Side-chain substitutions in a minibinder against Actinoplanes alkyl hydroperoxide reductase

A loop tryptophan, directly preceding a cysteine, was the most distinctive residue of the site on this target, alkyl hydroperoxide reductase from Actinoplanes. All structures and binding effects described here were computed, and none was measured in a laboratory.

Target sequence: MRAVTGLLACLPLFLGACAADAEAADSPFAACTALPSTPTANSLPDLKLPCFTGQEQVSLRSLRGPAVVNIWASWCQPCRKELPIMQQLADTAGDRLTVLGVDTGDSREAGASFAADKSVTFPTLFDEDRKLVNAVGGINLPVTVFLDATGKTYVNLLPLDAAKLTAMIKEHTGVAVTL

Starting binder sequence: QDYPIEALLSGDFHKDFVRENPDLSDQELMRKAQEAWRKALKEEGIDPNDREIQEFLQDFMYAFFLYLQQ

Modelled complex:
Amino acid sequence: MRAVTGLLACLPLFLGACAADAEAADSPFAACTALPSTPTANSLPDLKLPCFTGQEQVSLRSLRGPAVVNIWASWCQPCRKELPIMQQLADTAGDRLTVLGVDTGDSREAGASFAADKSVTFPTLFDEDRKLVNAVGGINLPVTVFLDATGKTYVNLLPLDAAKLTAMIKEHTGVAVTL
Amino acid sequence: QDYPIEALLSGDFHKDFVRENPDLSDQELMRKAQEAWRKALKEEGIDPNDREIQEFLQDFMYAFFLYLQQ
């Protein structure tokens, strides 16, 4: 009789573990816990957006530069060519420059599928209601915001190729990268 | 310079807009065009966040970008 009671207690733990594992595998993006922060407010809009992975609320105003904030969507045609370039930037720059994505006016499923297809993994926020793009005066995507180490921003409204991205990073953040 | 919605929708808008702003960079032209659209929509009482309006503006601004690349 004592051995049968012990077996029944193990079954609930096994089922709980399976459910947790299934839920954890739905995002291609890195966690936002590694994003550098500072108590000195930058010039980004005073917005908090959920991290795509784990749903932690991230304050844009506390992001430490230098950084590139790339606003994109799965339905945005020019974003298809630009997003792999942003991943290459993240890989090349490492800790010298933060690359932060913002998936905008999208469903989580569509954004995750699009990014996974492009092998994009840099930390990304989810902005279903287009709060950031509207706050920076953008209408169309992509929009890229450059943040320097002093907290100053520059809003770029044009799709970027590798050469233009490299030049704008140097001009607006002072960081030199080769892409 | 104000652009009523009829001017923004004109078939010659891209050409006329660039000609009227000869000292602006492509970035400044894109910013000014987006500001003109926001102002015109507000004056017409049209919600700029309406889904159909956003889809139209996305296509319009991308066509303008392609025009500037010529």
């Amino acid at each position: 009789m004592r051995a049968v009671t012990g077996l029944l207690a193990c079954l609930p733990l096994f089922l709980g573990a399976c459910a947790a594992d299934a839920e954890a595998a739905d995002s291609p993006f890195a966690a936002c816990t590694a994003l550098p922060s500072t108590p000195t407010a930058n010039s980004l809009p005073d917005l908090k957006l959920p991290c795509f992975t784990g749903q932690e609320q991230v304050s844009l105003r506390s992001l430490r530069g230098p950084a590139v904030v790339n606003i994109w969507a799965s339905w945005c045609q020019p974003c298809r060519k630009e997003l792999p370039i942003m991943q290459q930037l993240a890989d090349t720059a490492g800790d010298r420059l933060t690359v932060l994505g913002v998936d905008t006016g999208d469903s989580r499923e569509a954004g995750a599928s699009f990014a996974a297809d492009k092998s994009v993994t840099f930390p990304t926020l989810f902005d279903e209601d287009r709060k950031l793009v509207n706050a920076v005066g953008g209408i169309n995507l992509p929009v890229t915001v450059f943040l320097d180490a002093t907290g100053k921003t520059y809003v770029n409204l044009l799709p970027l190729d590798a050469a233009k991205l490299t030049a704008m990073i140097k001009e607006h953040t002072g960081v030199a990268v080769t892409l | 310079q104000d652009y009523p919605i009829e001017a923004l929708l004109s078939g010659d808008f891209h050409k006329d807009f660039v000609r009227e702003n000869p000292d602006l960079s492509d970035q400044e032209l894109m910013r000014k065009a987006q500001e003109a659209w926001r102002k015109a929509l507000k004056e017409e009482g049209i919600d700029p966040n309406d889904r159909e309006i956003q889809e139209f503006l996305q296509d319009f601004m991308y066509a303008f970008f392609l025009y500037l690349q010529q």

The binder had 70 residues, so every higher number below belongs to the target. Binder helix 3 faced the target's I139, L157 and L158, while helix 4 reached the tryptophan, W75, along with P78, R130, N140, L141, P159 and K164. Each step altered the baseline, meaning the best design up to that point.

Step 1. Q34Y+Q58N was predicted to improve binding. In helix 3, Y34 still touched target I139 but lacked the glutamine's hydrogen bond to its backbone. In helix 4, the shorter N58 kept its contact with W75 and its bond to the L141 backbone, and also met N140. A shorter amide may have fitted better between these loops, though neither substitution was tested alone. Both entered the baseline.

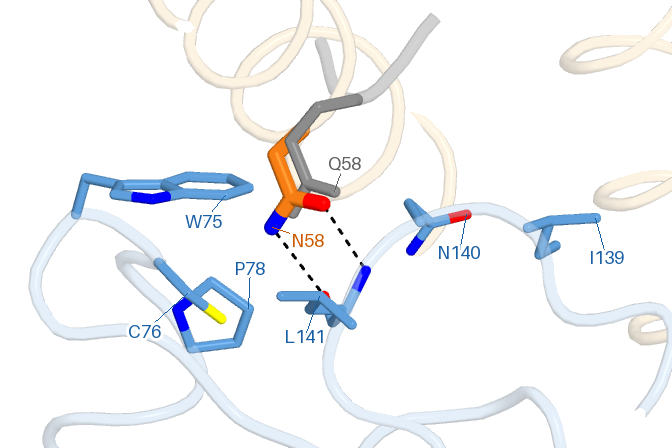
Q58N near target W75, N140 and L141, with the old side chain in gray, the new one in orange and target residues in blue. Throughout, dashed lines are the polar contacts of just the one model drawn; the text counts only contacts that most of the models share.

Step 2. The predicted affinity conferred by Y34Q+M61F far exceeded that of the baseline. Restoring Q34 recovered the hydrogen bond to the target's I139 backbone. In helix 4, M61 had touched only N140, whereas F61 also lay against I139. A polar anchor and a ring covering the isoleucine plausibly complemented each other. Both were carried forward, so the baseline now differed from the start by Q58N+M61F.

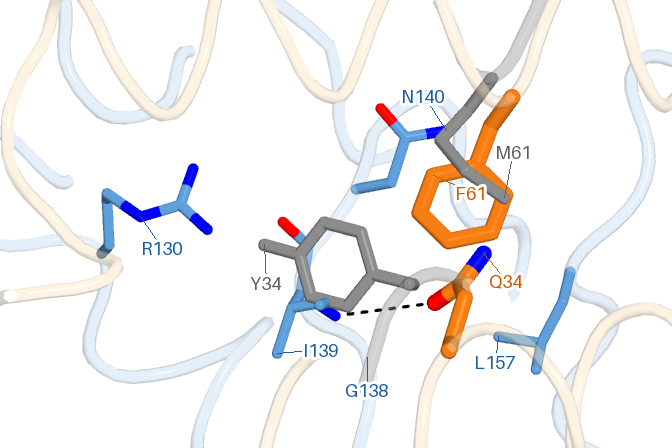
Y34Q+M61F beside target G138, I139, N140 and L157.

Step 3. With Q27L+R51S, the modelled affinity for the target fell sharply. L27 in helix 3 touched target Y154, L157 and L158, but could not replace the glutamine's hydrogen bond to the L157 backbone. In helix 4, R51 had rested on W75, which the short serine did not reach. Binder N58 also lost its bonds to N140 and L141, so either end of the interface could have suffered. The baseline stayed.

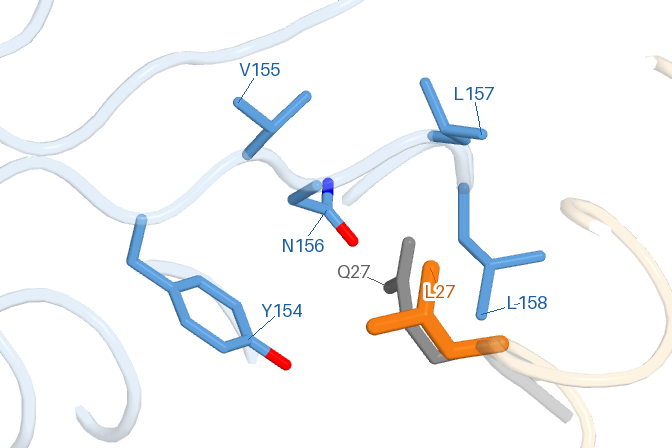
Q27L beside the target stretch from Y154 to L158.

Step 4. Carrying R31Y+N49H, the binder was expected to underperform the baseline. Y31 in helix 3 kept contact with target L157 but lost the arginine's hydrogen bond to the V155 backbone. Loop residue N49 had bonded to both R130 and N134, while histidine held only R130. The small amide may have been better shaped to bridge them. Neither substitution was kept.

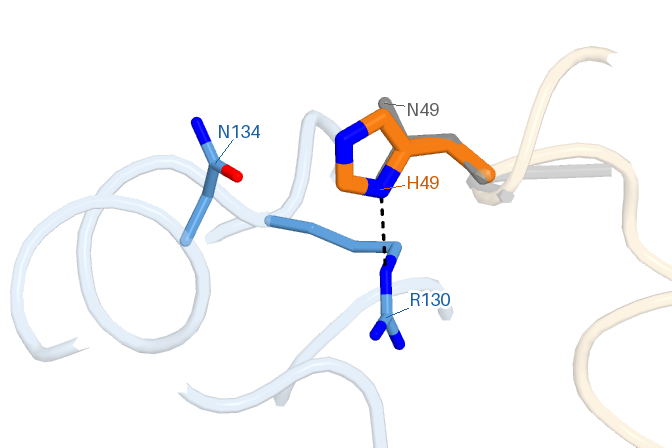
N49H with target R130 and N134.

Step 5. What happened to predicted binding with Q34M+W37F was that it went down. M34 touched target I139 and L157 but gave up the hydrogen bond to the I139 backbone. Position 37, also in helix 3, only grazed I139 with either ring. The missing bond was a plausible cause, although the smaller ring could also have loosened the binder's own core. The pair was dropped.

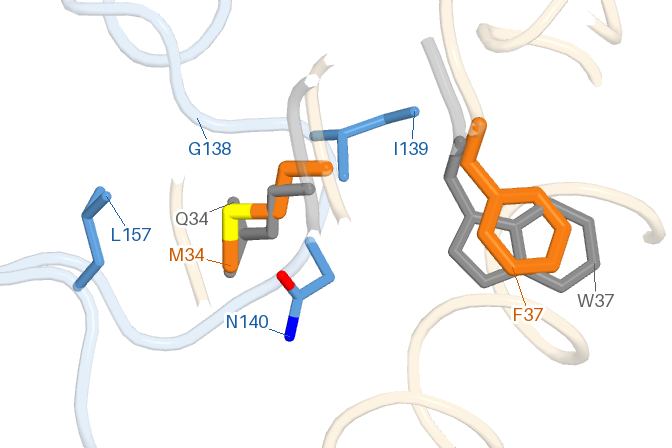
Q34M+W37F near target I139, N140 and L157.

Step 6. R51A+F65L greatly weakened predicted binding. Alanine lost the arginine's contact with target W75, and binder Q54 and E55 left that ring too. Further along helix 4, F65 had covered L158 and P159, whereas leucine reached only P159. Both substitutions reduced coverage of nonpolar surface, which probably mattered, and the baseline was retained.

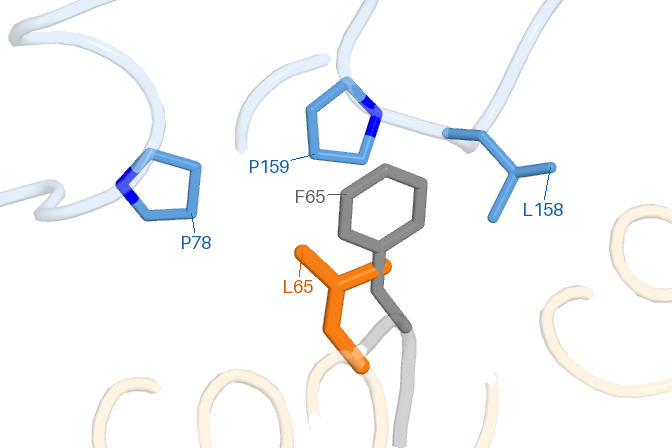
F65L with target P78, L158 and P159.

Step 7. The computed affinity conferred by Q27L+F61A trailed far behind that of the baseline. L27 again exchanged the bond to the target's L157 backbone for wider contact, reaching Y154 and L158. A61 still touched N140 but no longer covered I139. Extra nonpolar contact at the edge apparently could not repay a lost hydrogen bond and a missing central ring. Both were discarded.

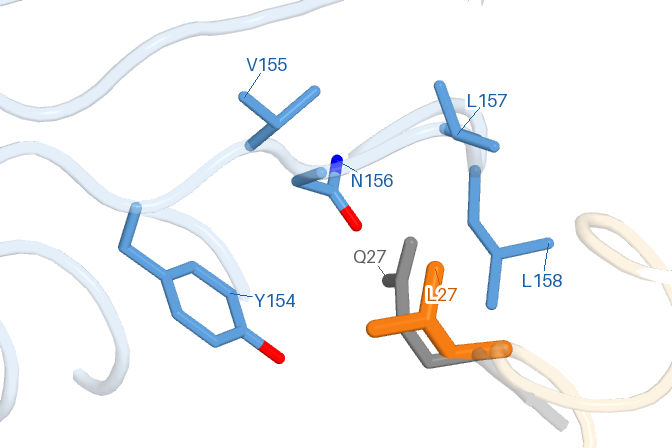
Q27L alongside target Y154, N156, L157 and L158.

Step 8. With R31I+Y62N, predicted affinity dropped steeply. I31 stayed against target L157 without bonding to V155. In helix 4, Y62 had lain across Q77 and P78, while asparagine touched only P78. Aromatic rings stack well on proline, so removing this one may have been costly, though binder Q34 also lost its bond to I139. The baseline was unchanged.

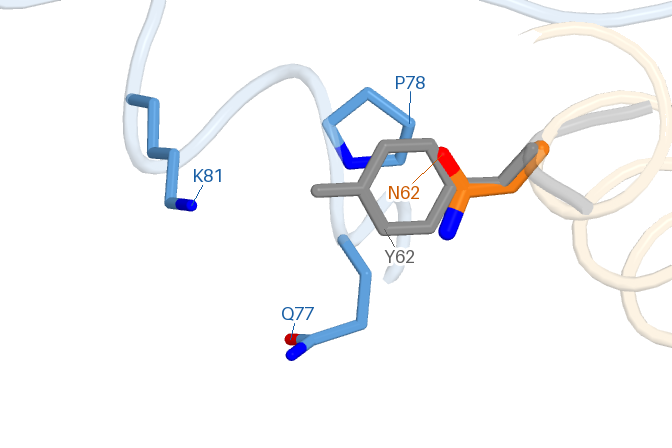
Y62N facing target Q77, P78 and K81.

Step 9. With P4S+N58Q included, the binder was predicted to bind less well than the baseline. Loop position 4 had no lasting target contact in either form. In the baseline, N58 touched target W75 and C76 and hydrogen-bonded to N140 and the backbones of Q77 and L141. Glutamine kept only the L141 bond, and binder R51, Q54 and E55 all lost W75. Its extra methylene probably spoiled a close fit. Neither substitution was adopted.

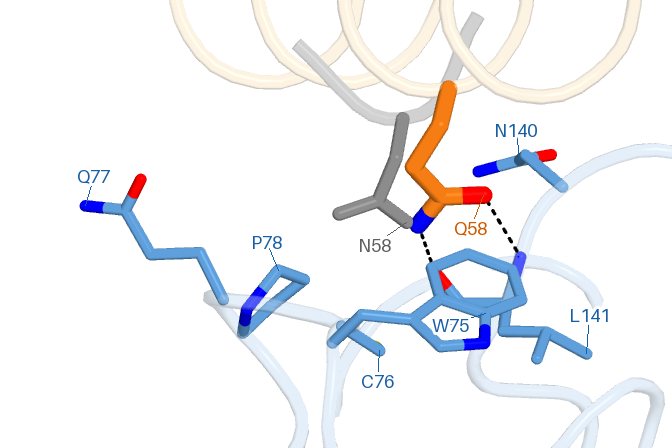
N58Q among target W75, C76, Q77, N140 and L141.

Step 10. Modelled binding with R31D+N49K went far down. D31 lost the bond to target V155 and scarcely reached L157. K49 lost all stable target contact, including the asparagine's bonds to R130 and N134. Placing a positive lysine near the positive R130 may have added repulsion. The pair was set aside.

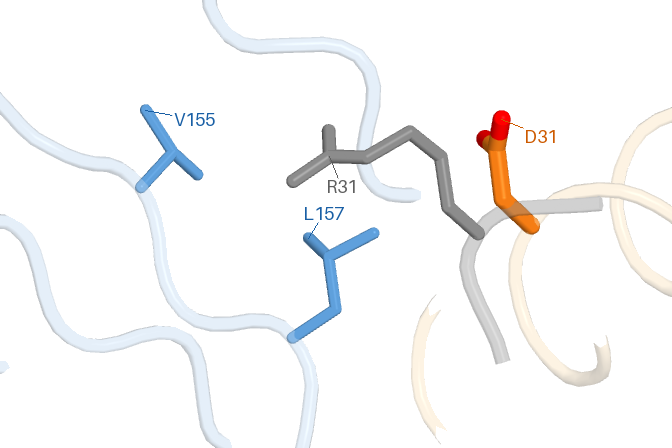
R31D near target V155 and L157.

Step 11. R38Y+R51W was predicted to weaken binding greatly. Y38 in helix 3 kept contact with target I139 but lost the arginine's bond to the G137 backbone. W51 lay against G105, D106 and S107 instead of W75, and binder Q34 lost its bond to I139. The bulky rings may have disturbed how the helices sat on the target. The baseline stood.

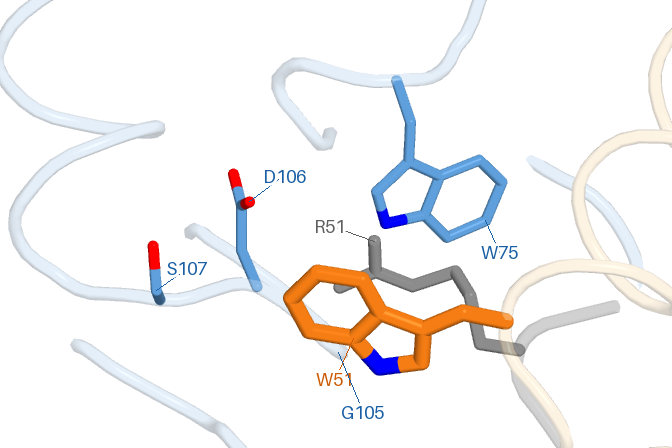
R51W with target W75, G105, D106 and S107.

Step 12. The expected affinity conferred by R38E+F61H fell well short of the baseline's. E38 touched target I139 without bonding to G137, and H61 touched N140 but not I139. The bond from binder Q34 to I139 also vanished. Histidine, smaller and more polar than phenylalanine, was probably a poor cover for an isoleucine, though the charge reversal could have contributed. Neither was kept.

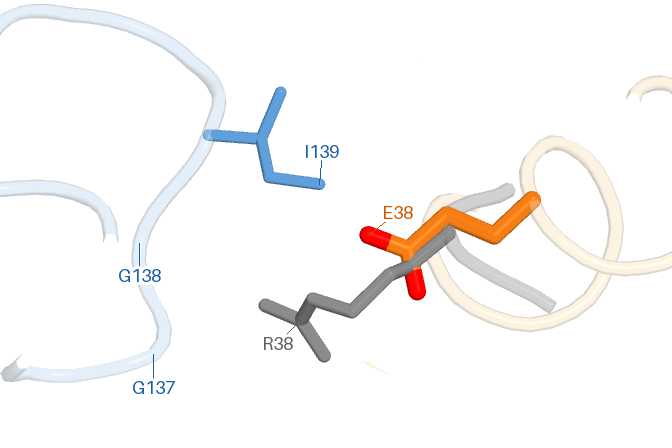
R38E beside target G137, G138 and I139.

Step 13. With R31K+L57I, the computed affinity declined. K31 kept contact with target L157 but not the bond to V155. Position 57 in helix 4 touched I139 as either isomer, yet binder Q34 and Q54 both lost their bonds to the I139 backbone. Isoleucine branches close to the main chain and may have nudged these neighbors out of place. The baseline remained.

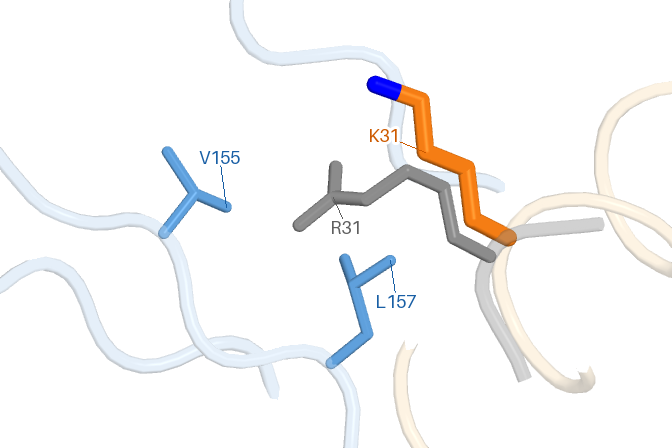
R31K with target V155 and L157.

Step 14. As long as R31K+F65Y was included, the binder was predicted to track the baseline closely. K31 again lacked the bond to target V155, and Y65 touched P159 but not L158. Neither lost contact seemed essential, which pointed to L57I as the likelier problem in step 13. With no clear gain, the pair was not adopted.

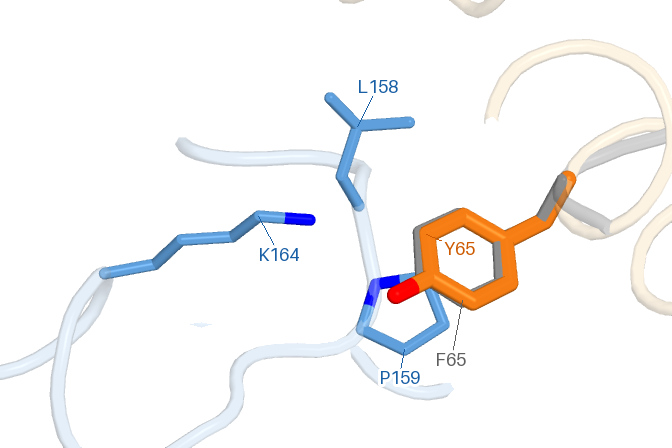
F65Y near target L158, P159 and K164.

Step 15. What happened to computed binding with D2E+F65M was that it dropped sharply. Loop position 2 made no consistent target contact before or after, leaving F65M the likelier cause. M65 kept target P159 and lost L158, just as tyrosine had, so the contacts alone did not explain the result. A flat aromatic face against the proline may have been what counted. Both were discarded.

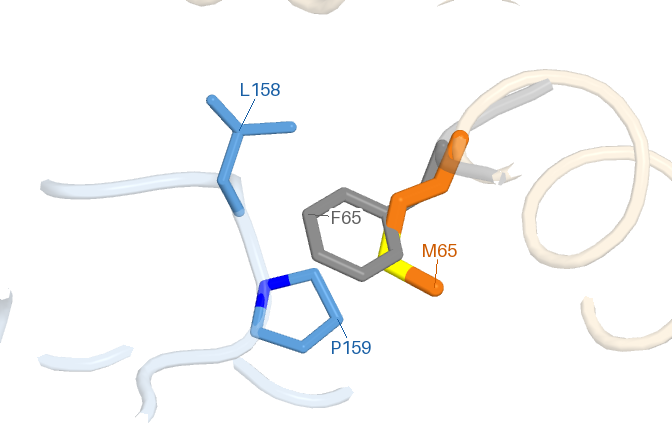
F65M with target L158 and P159.

Step 16. N58Q+F65Y substantially weakened modelled binding. Q58 again lost contact with target C76 and the bonds to Q77 and N140, while Y65 reached only P159. Because tyrosine had been tolerated in step 14, glutamine was the main suspect. The drop was larger than in step 9, so the two substitutions may have compounded each other. The baseline was kept.

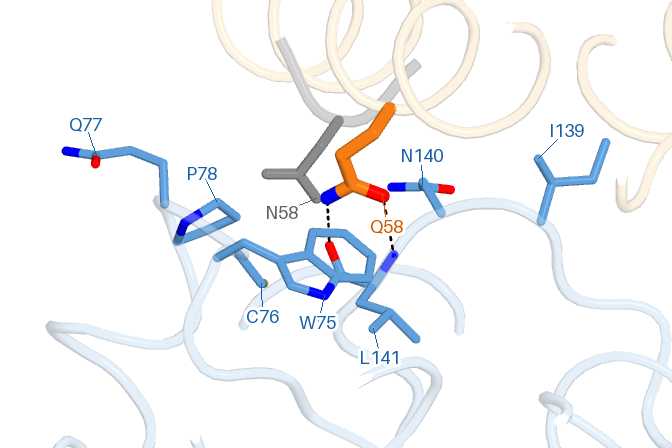
N58Q surrounded by target W75, C76, Q77, N140 and L141.

Step 17. The predicted affinity conferred by R31A+R38L roughly equaled that of the baseline. A31 only brushed target L157, L38 still touched I139, and the arginines' bonds to V155 and G137 were both gone. Those bonds thus appeared dispensable, suggesting that earlier losses involving these positions came from the partner substitutions or from unsuitable charge or bulk. The baseline was not replaced.

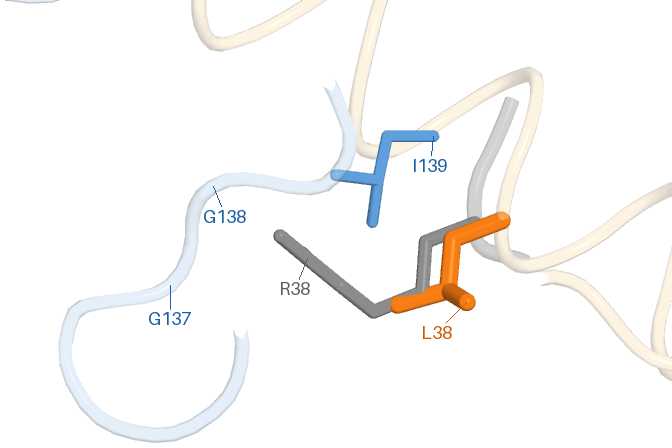
R38L next to target G137, G138 and I139.

The best design overall came from step 2. It carried Q58N+M61F, had a confidently modelled interface and was predicted to bind far better than the starting binder.

Final binder sequence: QDYPIEALLSGDFHKDFVRENPDLSDQELMRKAQEAWRKALKEEGIDPNDREIQEFLNDFFYAFFLYLQQ

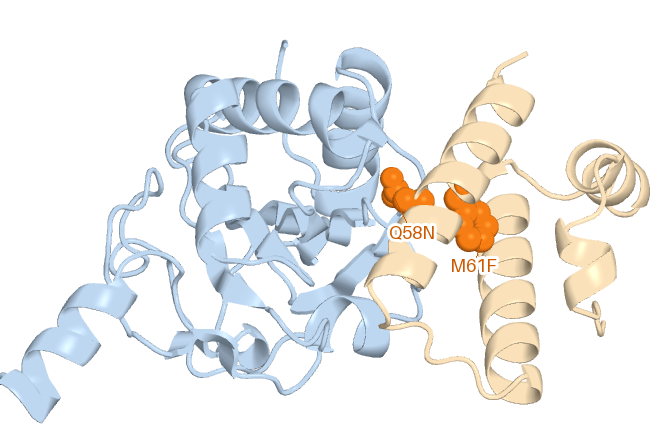
The final complex, with the target in pale blue, the binder in pale orange and the side chains that differ from the start as orange spheres.

Because substitutions came in pairs, the preferences at individual positions remain inferences. At the center, the predictions favored a short amide at binder position 58, bonding to target Q77, N140 and L141 beside W75. Around target I139, they favored phenylalanine at 61, leucine at 57 and glutamine at 34 to bond with the backbone.

Further out, they favored aromatic rings at binder positions 62 and 65 against target P78 and P159, and arginine at 51 against W75. Amides suited position 27, by the L157 backbone, and position 49, between R130 and N134. Positions 31 and 38 were more forgiving, accepting alanine and leucine together.

The predictions argued against lengthening the side chain at 58, shrinking the one at 61, removing the rings at 62 or 65, placing lysine near target R130, or trading the amides at 27 and 34 for nonpolar groups.